# A minibinder against a YokE-like PH domain

The surface this binder covered on its target, a YokE-like PH domain-containing protein from Bacillota, took in a helix near the C-terminus, the exposed edge of a β-strand and the surrounding loops. The 64-residue binder laid its two helices against the target helix and paired its third strand with that edge.

Target sequence: MKENEIKEFLNSQNINFAKQSTIWATIKPTIGAYNNGFGDTMHVMKDHILHFNNEGLAIFAIDDNSGRILKDTLKFFPIQDIKLNLKMNVLGLLLTISTEKGDIEFKIRKSIIGCPWHKENLSFILLGMSAPKE

Starting binder: MRNITIVTRDGIETIIDLEKLTARQIKDLIDALLDADDVTVEWHSKEGLSKGQFESAREEYERQ

This is the structural model for those sequences.
Amino acid sequence: MKENEIKEFLNSQNINFAKQSTIWATIKPTIGAYNNGFGDTMHVMKDHILHFNNEGLAIFAIDDNSGRILKDTLKFFPIQDIKLNLKMNVLGLLLTISTEKGDIEFKIRKSIIGCPWHKENLSFILLGMSAPKE
Amino acid sequence: MRNITIVTRDGIETIIDLEKLTARQIKDLIDALLDADDVTVEWHSKEGLSKGQFESAREEYERQ
Repeated sequence: MKENEIKEFLNSQNINFAKQSTIWATIKPTIGAYNNGFGDTMHVMKDHILHFNNEGLAIFAIDDNSGRILKDTLKFFPIQDIKLNLKMNVLGLLLTISTEKGDIEFKIRKSIIGCPWHKENLSFILLGMSAPKE
Repeated sequence: MRNITIVTRDGIETIIDLEKLTARQIKDLIDALLDADDVTVEWHSKEGLSKGQFESAREEYERQ
């Protein structure tokens, strides 16, 4: 999947595309995911794209087999409405997004075959998580 | 407070204070941690997130 395809989709939805802010993730079924509207996707289409722009976090599902964007699955979480926790171990990363409706959990691999942009983008996202709060 | 905790396979815990590091040094550390196969690291936003936080960090990195 090319990152430019993701950029075009987000722009068509009036969501600003920020460079080096897109990663691939696998949703884990949780009550928080259900309550945030992931019920239709979290059991069948587990792969999602996460995009961290200046205003918040955009999330949408993709078809694992074709890499096709599932346009009706797009959700946007304003940055002020969420908190993030990211824990890395040997298996990969677990992202927890805390919302008022509960926690949404994503598994994130360190690299993705066919998505050369993923690893460097993940590194920049972690840099943003590590930035000073001046 | 701005730090990360690294735990190696042998259970040794190291806490790194990021306040004294540049954006370039922090990114280099992150890249090394992503390549490691025997560490646990945690990042969190317990105090919340700011608009533009991710863009500002990338721009600081690019200036170096």

All structures were computed, and each change in binding reflects how a prediction rated that variant's interface, with nothing measured. Each mutant was built on the running best and compared with it.

## The helices and the loop before helix 2

K27Q, in binder helix 1, lowered predicted affinity and was dropped. The lysine had formed a salt bridge with target E120, hydrogen-bonded to S123 and rested against F124 and L127. Glutamine kept the hydrogen bond and both hydrophobic contacts, so the missing salt bridge was the likely cost.

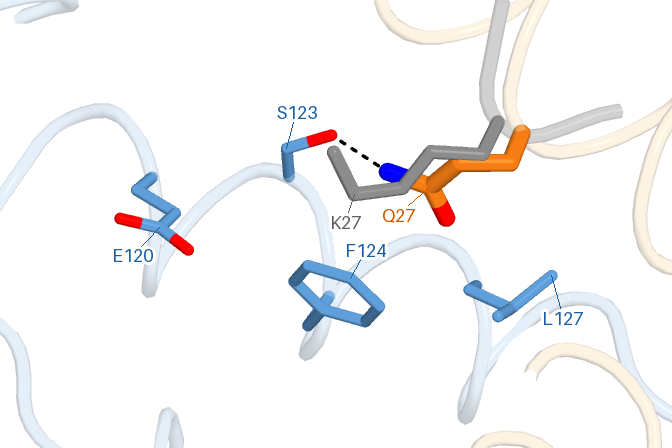
K27Q beside target E120, S123, F124 and L127, with the old side chain gray, the new one orange and target residues blue. These views use one predicted model apiece and draw its polar contacts as dashes; only those that persist from model to model count as bonds in the text.

The loop mutations G48N and S50K together raised predicted affinity, and this mutant became the running best. Where glycine had made no lasting contact, N48 hydrogen-bonded to target K83. K50, like the serine before it, only grazed the target. The new bond may have helped, but neither mutation was tested alone.

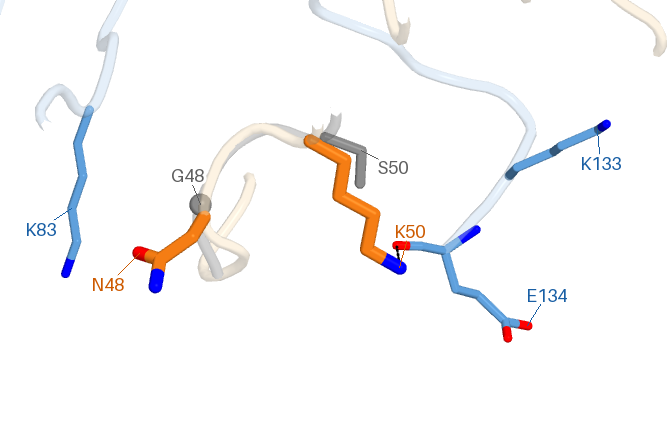
G48N and S50K with target K83, K133 and E134.

With F54E and R58Q in helix 2, predicted affinity fell sharply, and the pair was discarded. Binder F54 had nestled among target F52, I125, G128 and M129, while R58 lay along K19, Q20 and F124. Neither replacement held a contact, and the binder moved on the target. A carboxylate is a poor match for such a hydrophobic pocket, though R58Q may have shared the blame.

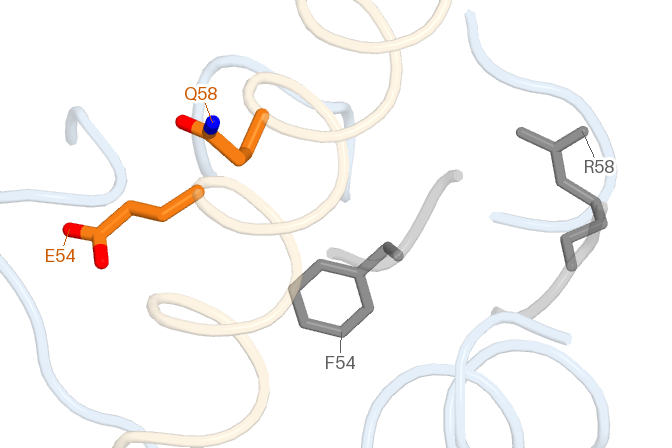
F54E and R58Q, with the old binder laid onto the new pose and no target residue near enough to draw.

I26F, in helix 1, scored below the running best and was set aside. The ring kept isoleucine's contact with target L127 and reached S130, but binder L18 lost S130 and binder L34 lost L126. The extra bulk may have displaced its neighbors.

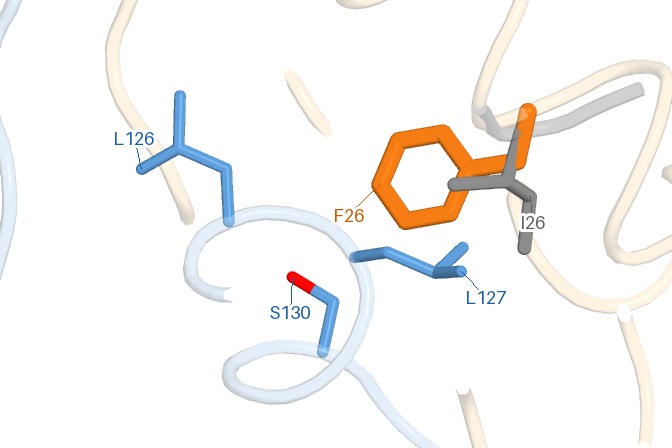
I26F with target L126, L127 and S130.

The double mutant K27R and K51R was expected to hurt binding and was not kept. Binder R27 still hydrogen-bonded to target S123, but lacked lysine's salt bridge to E120 and its contact with L127. In the loop, R51 gained a salt bridge to target E55. Together with K27Q, this suggested that position 27 depended on lysine's fit as well as its charge.

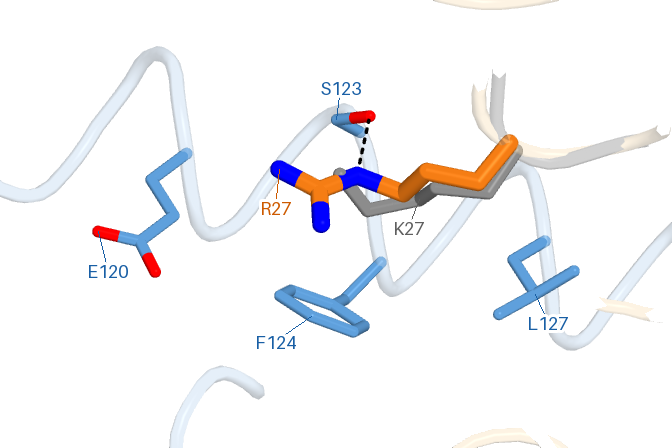
K27R with target E120, S123, F124 and L127.

Predicted affinity also fell with I26V in helix 1 and V41L in strand 3, so neither was retained. V26 still touched target L127, and L41 kept both the backbone hydrogen bond and the side-chain contact with M88. However, binder L33 and L34 lost M88, and L18 lost S130. These conservative swaps seemed to disturb the packing around them.

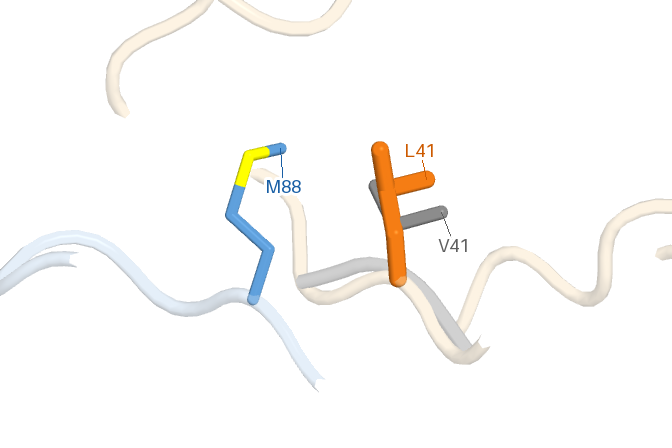
V41L against target M88.

R58K left predicted affinity about level, and arginine stayed. Its positive charge had sat near that of target K19. Lysine kept the F124 contact and hydrogen-bonded to S21 and the K19 backbone, so either long, basic side chain appeared to suit this part of helix 2.

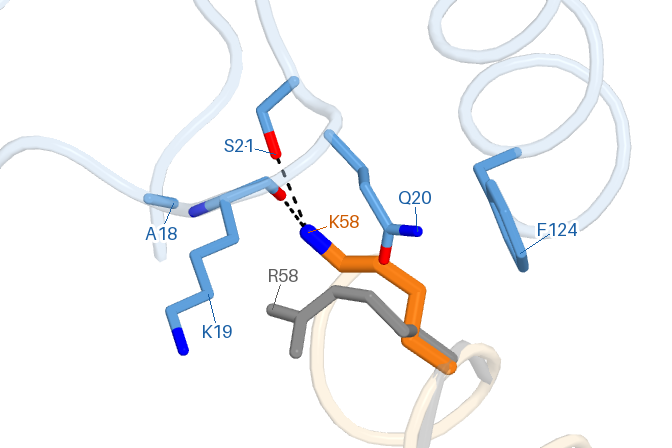
R58K among target A18, K19, Q20, S21 and F124.

E55D scored about the same as the running best and was not adopted. The shorter acid gave up glutamate's hydrogen bond to target N54 and only brushed A18 and N54, which suggested that this bond from helix 2 contributed little.

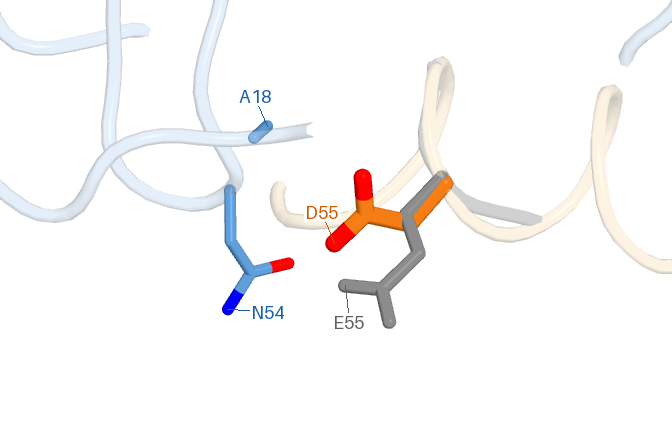
E55D near target A18 and N54.

L33A, in helix 1, was expected neither to help nor to hurt, and leucine remained. Alanine still touched target M88 and added a backbone hydrogen bond to K110, while binder L34 traded L126 for K110. A large side chain seemed unnecessary at position 33.

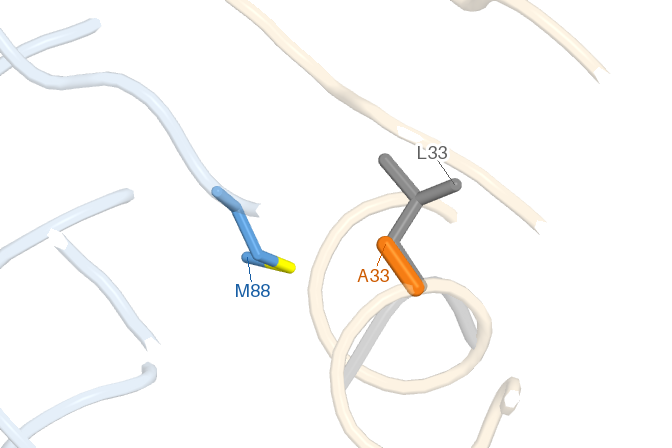
L33A beside target M88.

Combining F54H and E62T in helix 2 brought a large fall in predicted affinity, and both were dropped. Histidine stayed against target F52, I125 and G128 but lost M129, and threonine lost glutamate's salt bridge to target K19. A smaller, more polar ring probably filled the pocket less well, although the two effects could not be separated.

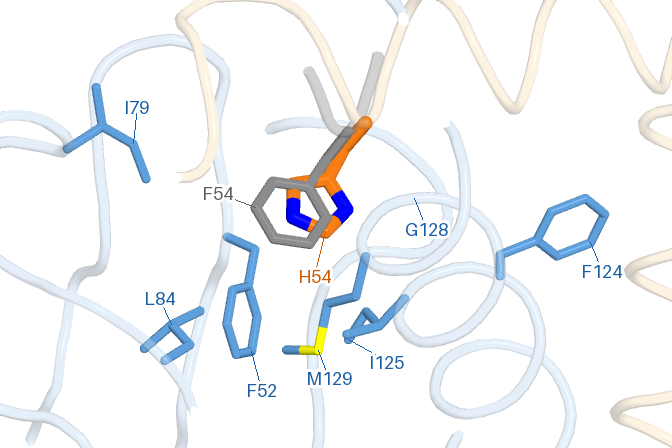
F54H with target F52, I79, L84, F124, I125, G128 and M129.

L18V paired with E55D scored below the running best and went no further. The shortened loop residue hardly reached target S130, where leucine had rested, and D55 touched N54 without a hydrogen bond. Since E55D alone had been neutral, L18V was the likelier cause.

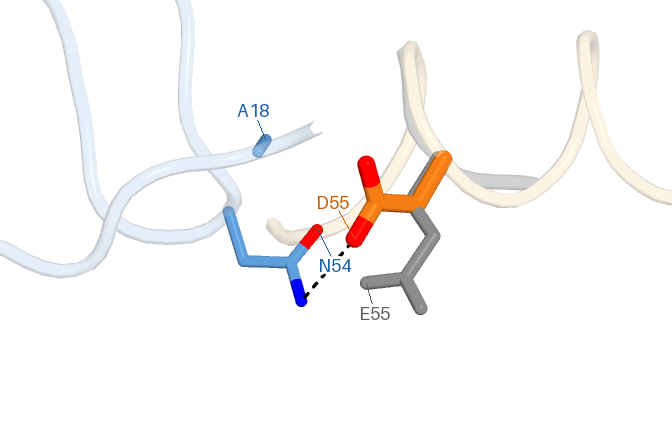
E55D, from the mutant also carrying L18V, near target A18 and N54.

## The strand edge and the target's tail

V39E, in binder strand 3, lowered predicted affinity and was rejected. Both side chains only skimmed target M88, N89 and V90. Nearby, binder V41 lost its side-chain contact with M88, though H44 gained a hydrogen bond to target N85. The charge may have unsettled this hydrophobic patch indirectly.

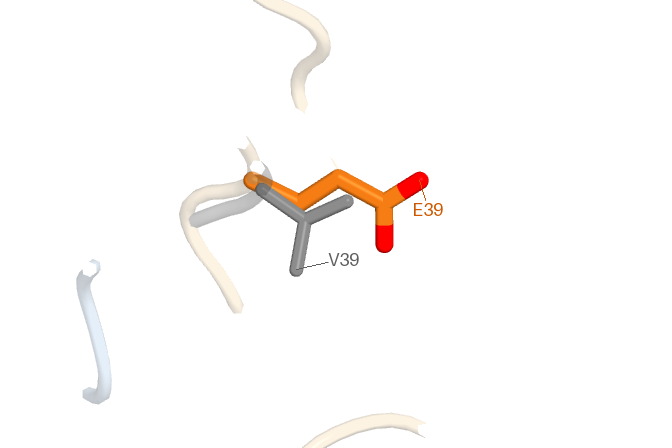
V39E, with no target residue near enough to draw.

Predicted affinity rose with E60R in helix 2, making this mutant the running best. Glutamate had held no contact. Arginine hydrogen-bonded to the backbone of target P132 and K133 and lay along K133 and E134. Its long reach and hydrogen-bond donors suit exposed backbone carbonyls, and its charge probably complemented the acidic end of the target chain.

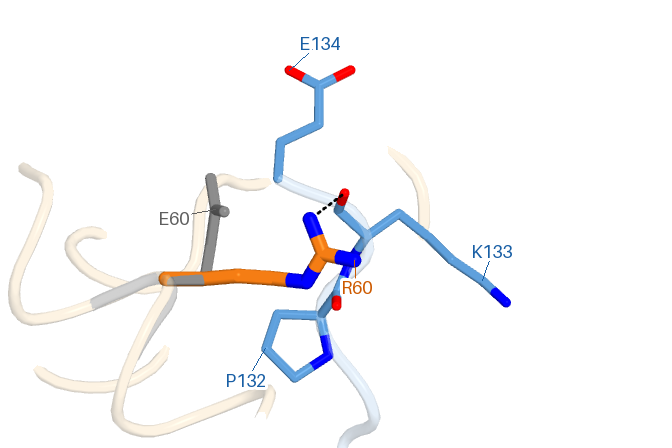
E60R with target P132, K133 and E134.

M1Q with Q53F was expected to hurt, and the pair was left behind. Binder position 1 stayed off the target either way. In helix 2, phenylalanine replaced glutamine's hydrogen bond to the target G128 backbone with a contact on A131. The ring cannot donate such a bond, a plausible but unisolated reason for the fall.

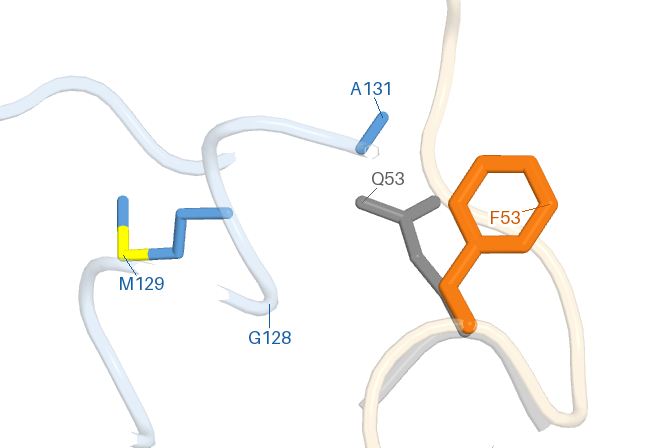
Q53F near target G128, M129 and A131.

S45N and L49F together made no clear difference to predicted affinity and were not kept. N45, in strand 3, came just within reach of target M129 and A131. In the loop, F49 retained leucine's contacts with target I79 and L84 and exchanged I82 for M129, apparently an even trade between hydrophobic residues.

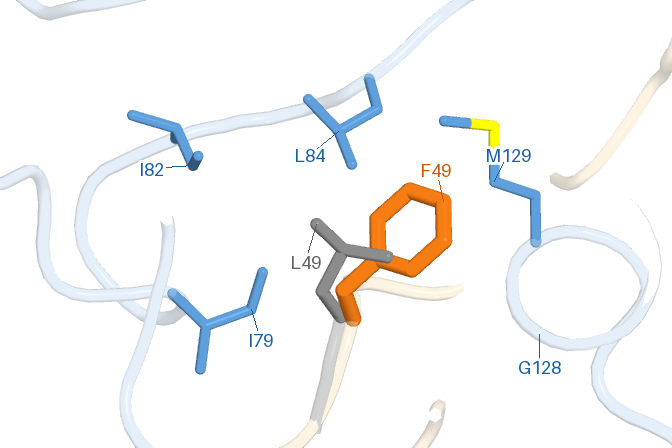
L49F among target I79, I82, L84, G128 and M129.

R2N combined with S45N scored above the running best and took its place. In strand 1, binder R2 had by then lost its original hold on the target, whereas N2 hydrogen-bonded to the S130 backbone. N45 again only grazed M129 and A131, and binder A23 gained a backbone hydrogen bond with target E134. The contacts pointed toward R2N, but it was never tried alone.

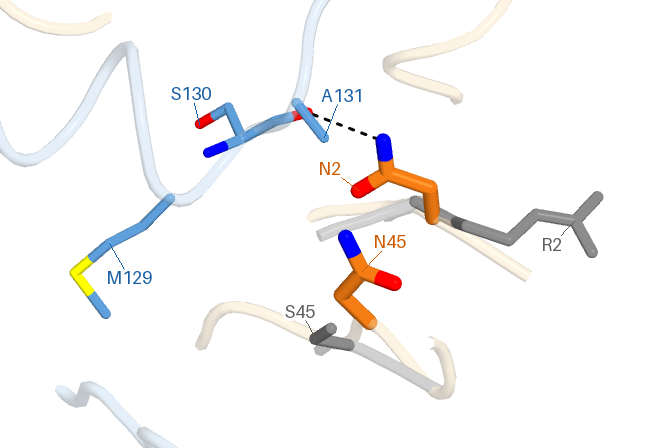
R2N and S45N with target M129, S130 and A131.

## Helix 1, strand 3 and the loop into helix 2

L34I and D35N, in helix 1, left predicted affinity essentially unchanged and were not carried forward. I34 kept target S123 and L126, lost M88, and picked up K110, K119 and L122. N35 turned the salt bridge to K119 into a hydrogen bond. Gains and losses may have balanced out.

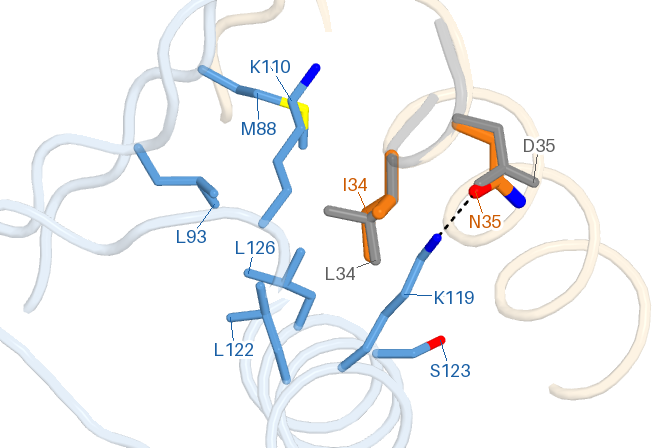
L34I and D35N with target M88, L93, K110, K119, L122, S123 and L126.

T40E scored level with the running best, so threonine stayed. Glutamate leaned on target N89, which threonine had only brushed. Side chains alternate faces along a strand, so position 40 probably tolerated a charge by pointing away from the patch used by binder V41.

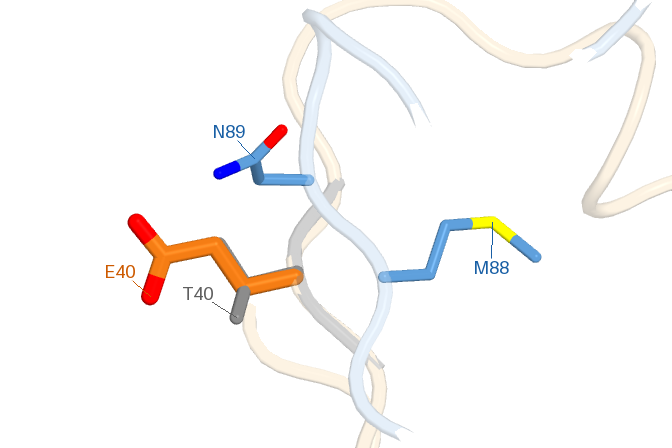
T40E beside target M88 and N89.

For L49E with E62Q, predicted affinity fell, and both were discarded. E49 put a charge against target I79 and L84 and lost I82, while Q62 lost the salt bridge to target K19. Binder A23 and I26 also let go of target P132. Either mutation could have been responsible.

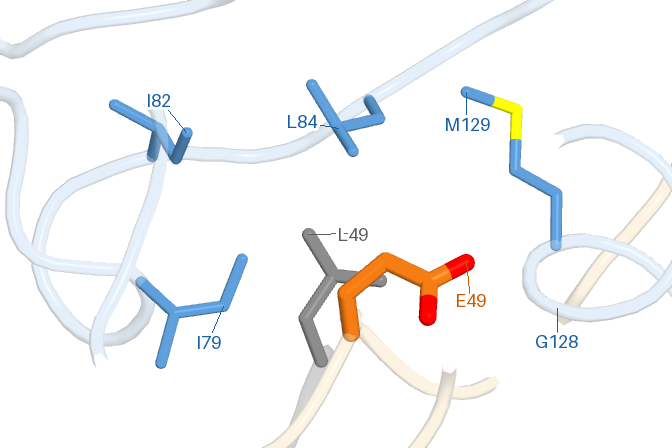
L49E with target I79, I82, L84, G128 and M129.

## The whole interface

The best design overall was the R2N and S45N mutant, which also carried G48N, S50K and E60R. It scored far above the start, with a confidently predicted interface, although the bond between binder N48 and target K83 no longer appeared.

Final binder: MNNITIVTRDGIETIIDLEKLTARQIKDLIDALLDADDVTVEWHNKENLKKGQFESARERYERQ

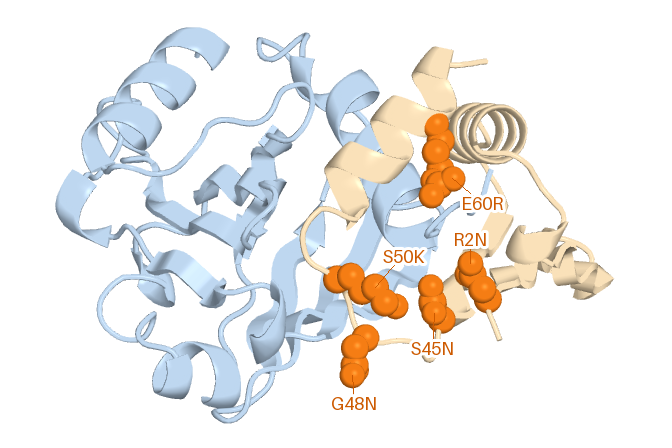
The final complex, with the target pale blue, the binder pale orange and side chains that differ from the start as orange spheres.

The predictions favored a hydrophobic center, with binder F54 in the pocket of target F52, I125, G128 and M129, I26 against L127, L18 reaching S130, and leucine or phenylalanine at 49. Binder V41 and W43 paired with the target strand at M88 and L86. W43, like I30 and Y61 on the target helix, was never mutated, so its importance rested on contacts alone.

Around that center, the predictions favored lysine at binder position 27 for target E120, arginine at 60 for the tail, and arginine or lysine at 58. With less certainty, they favored N2 and Q53 for bonding to the target backbone and E62 for target K19. Binder positions 33, 40 and 55 tolerated the swaps tried. The changes to avoid, several seen only in pairs, were polar residues at 54, acids at 39 or 49, resizing I26 or V41, shortening L18 and giving up the salt bridges at 27 or 62.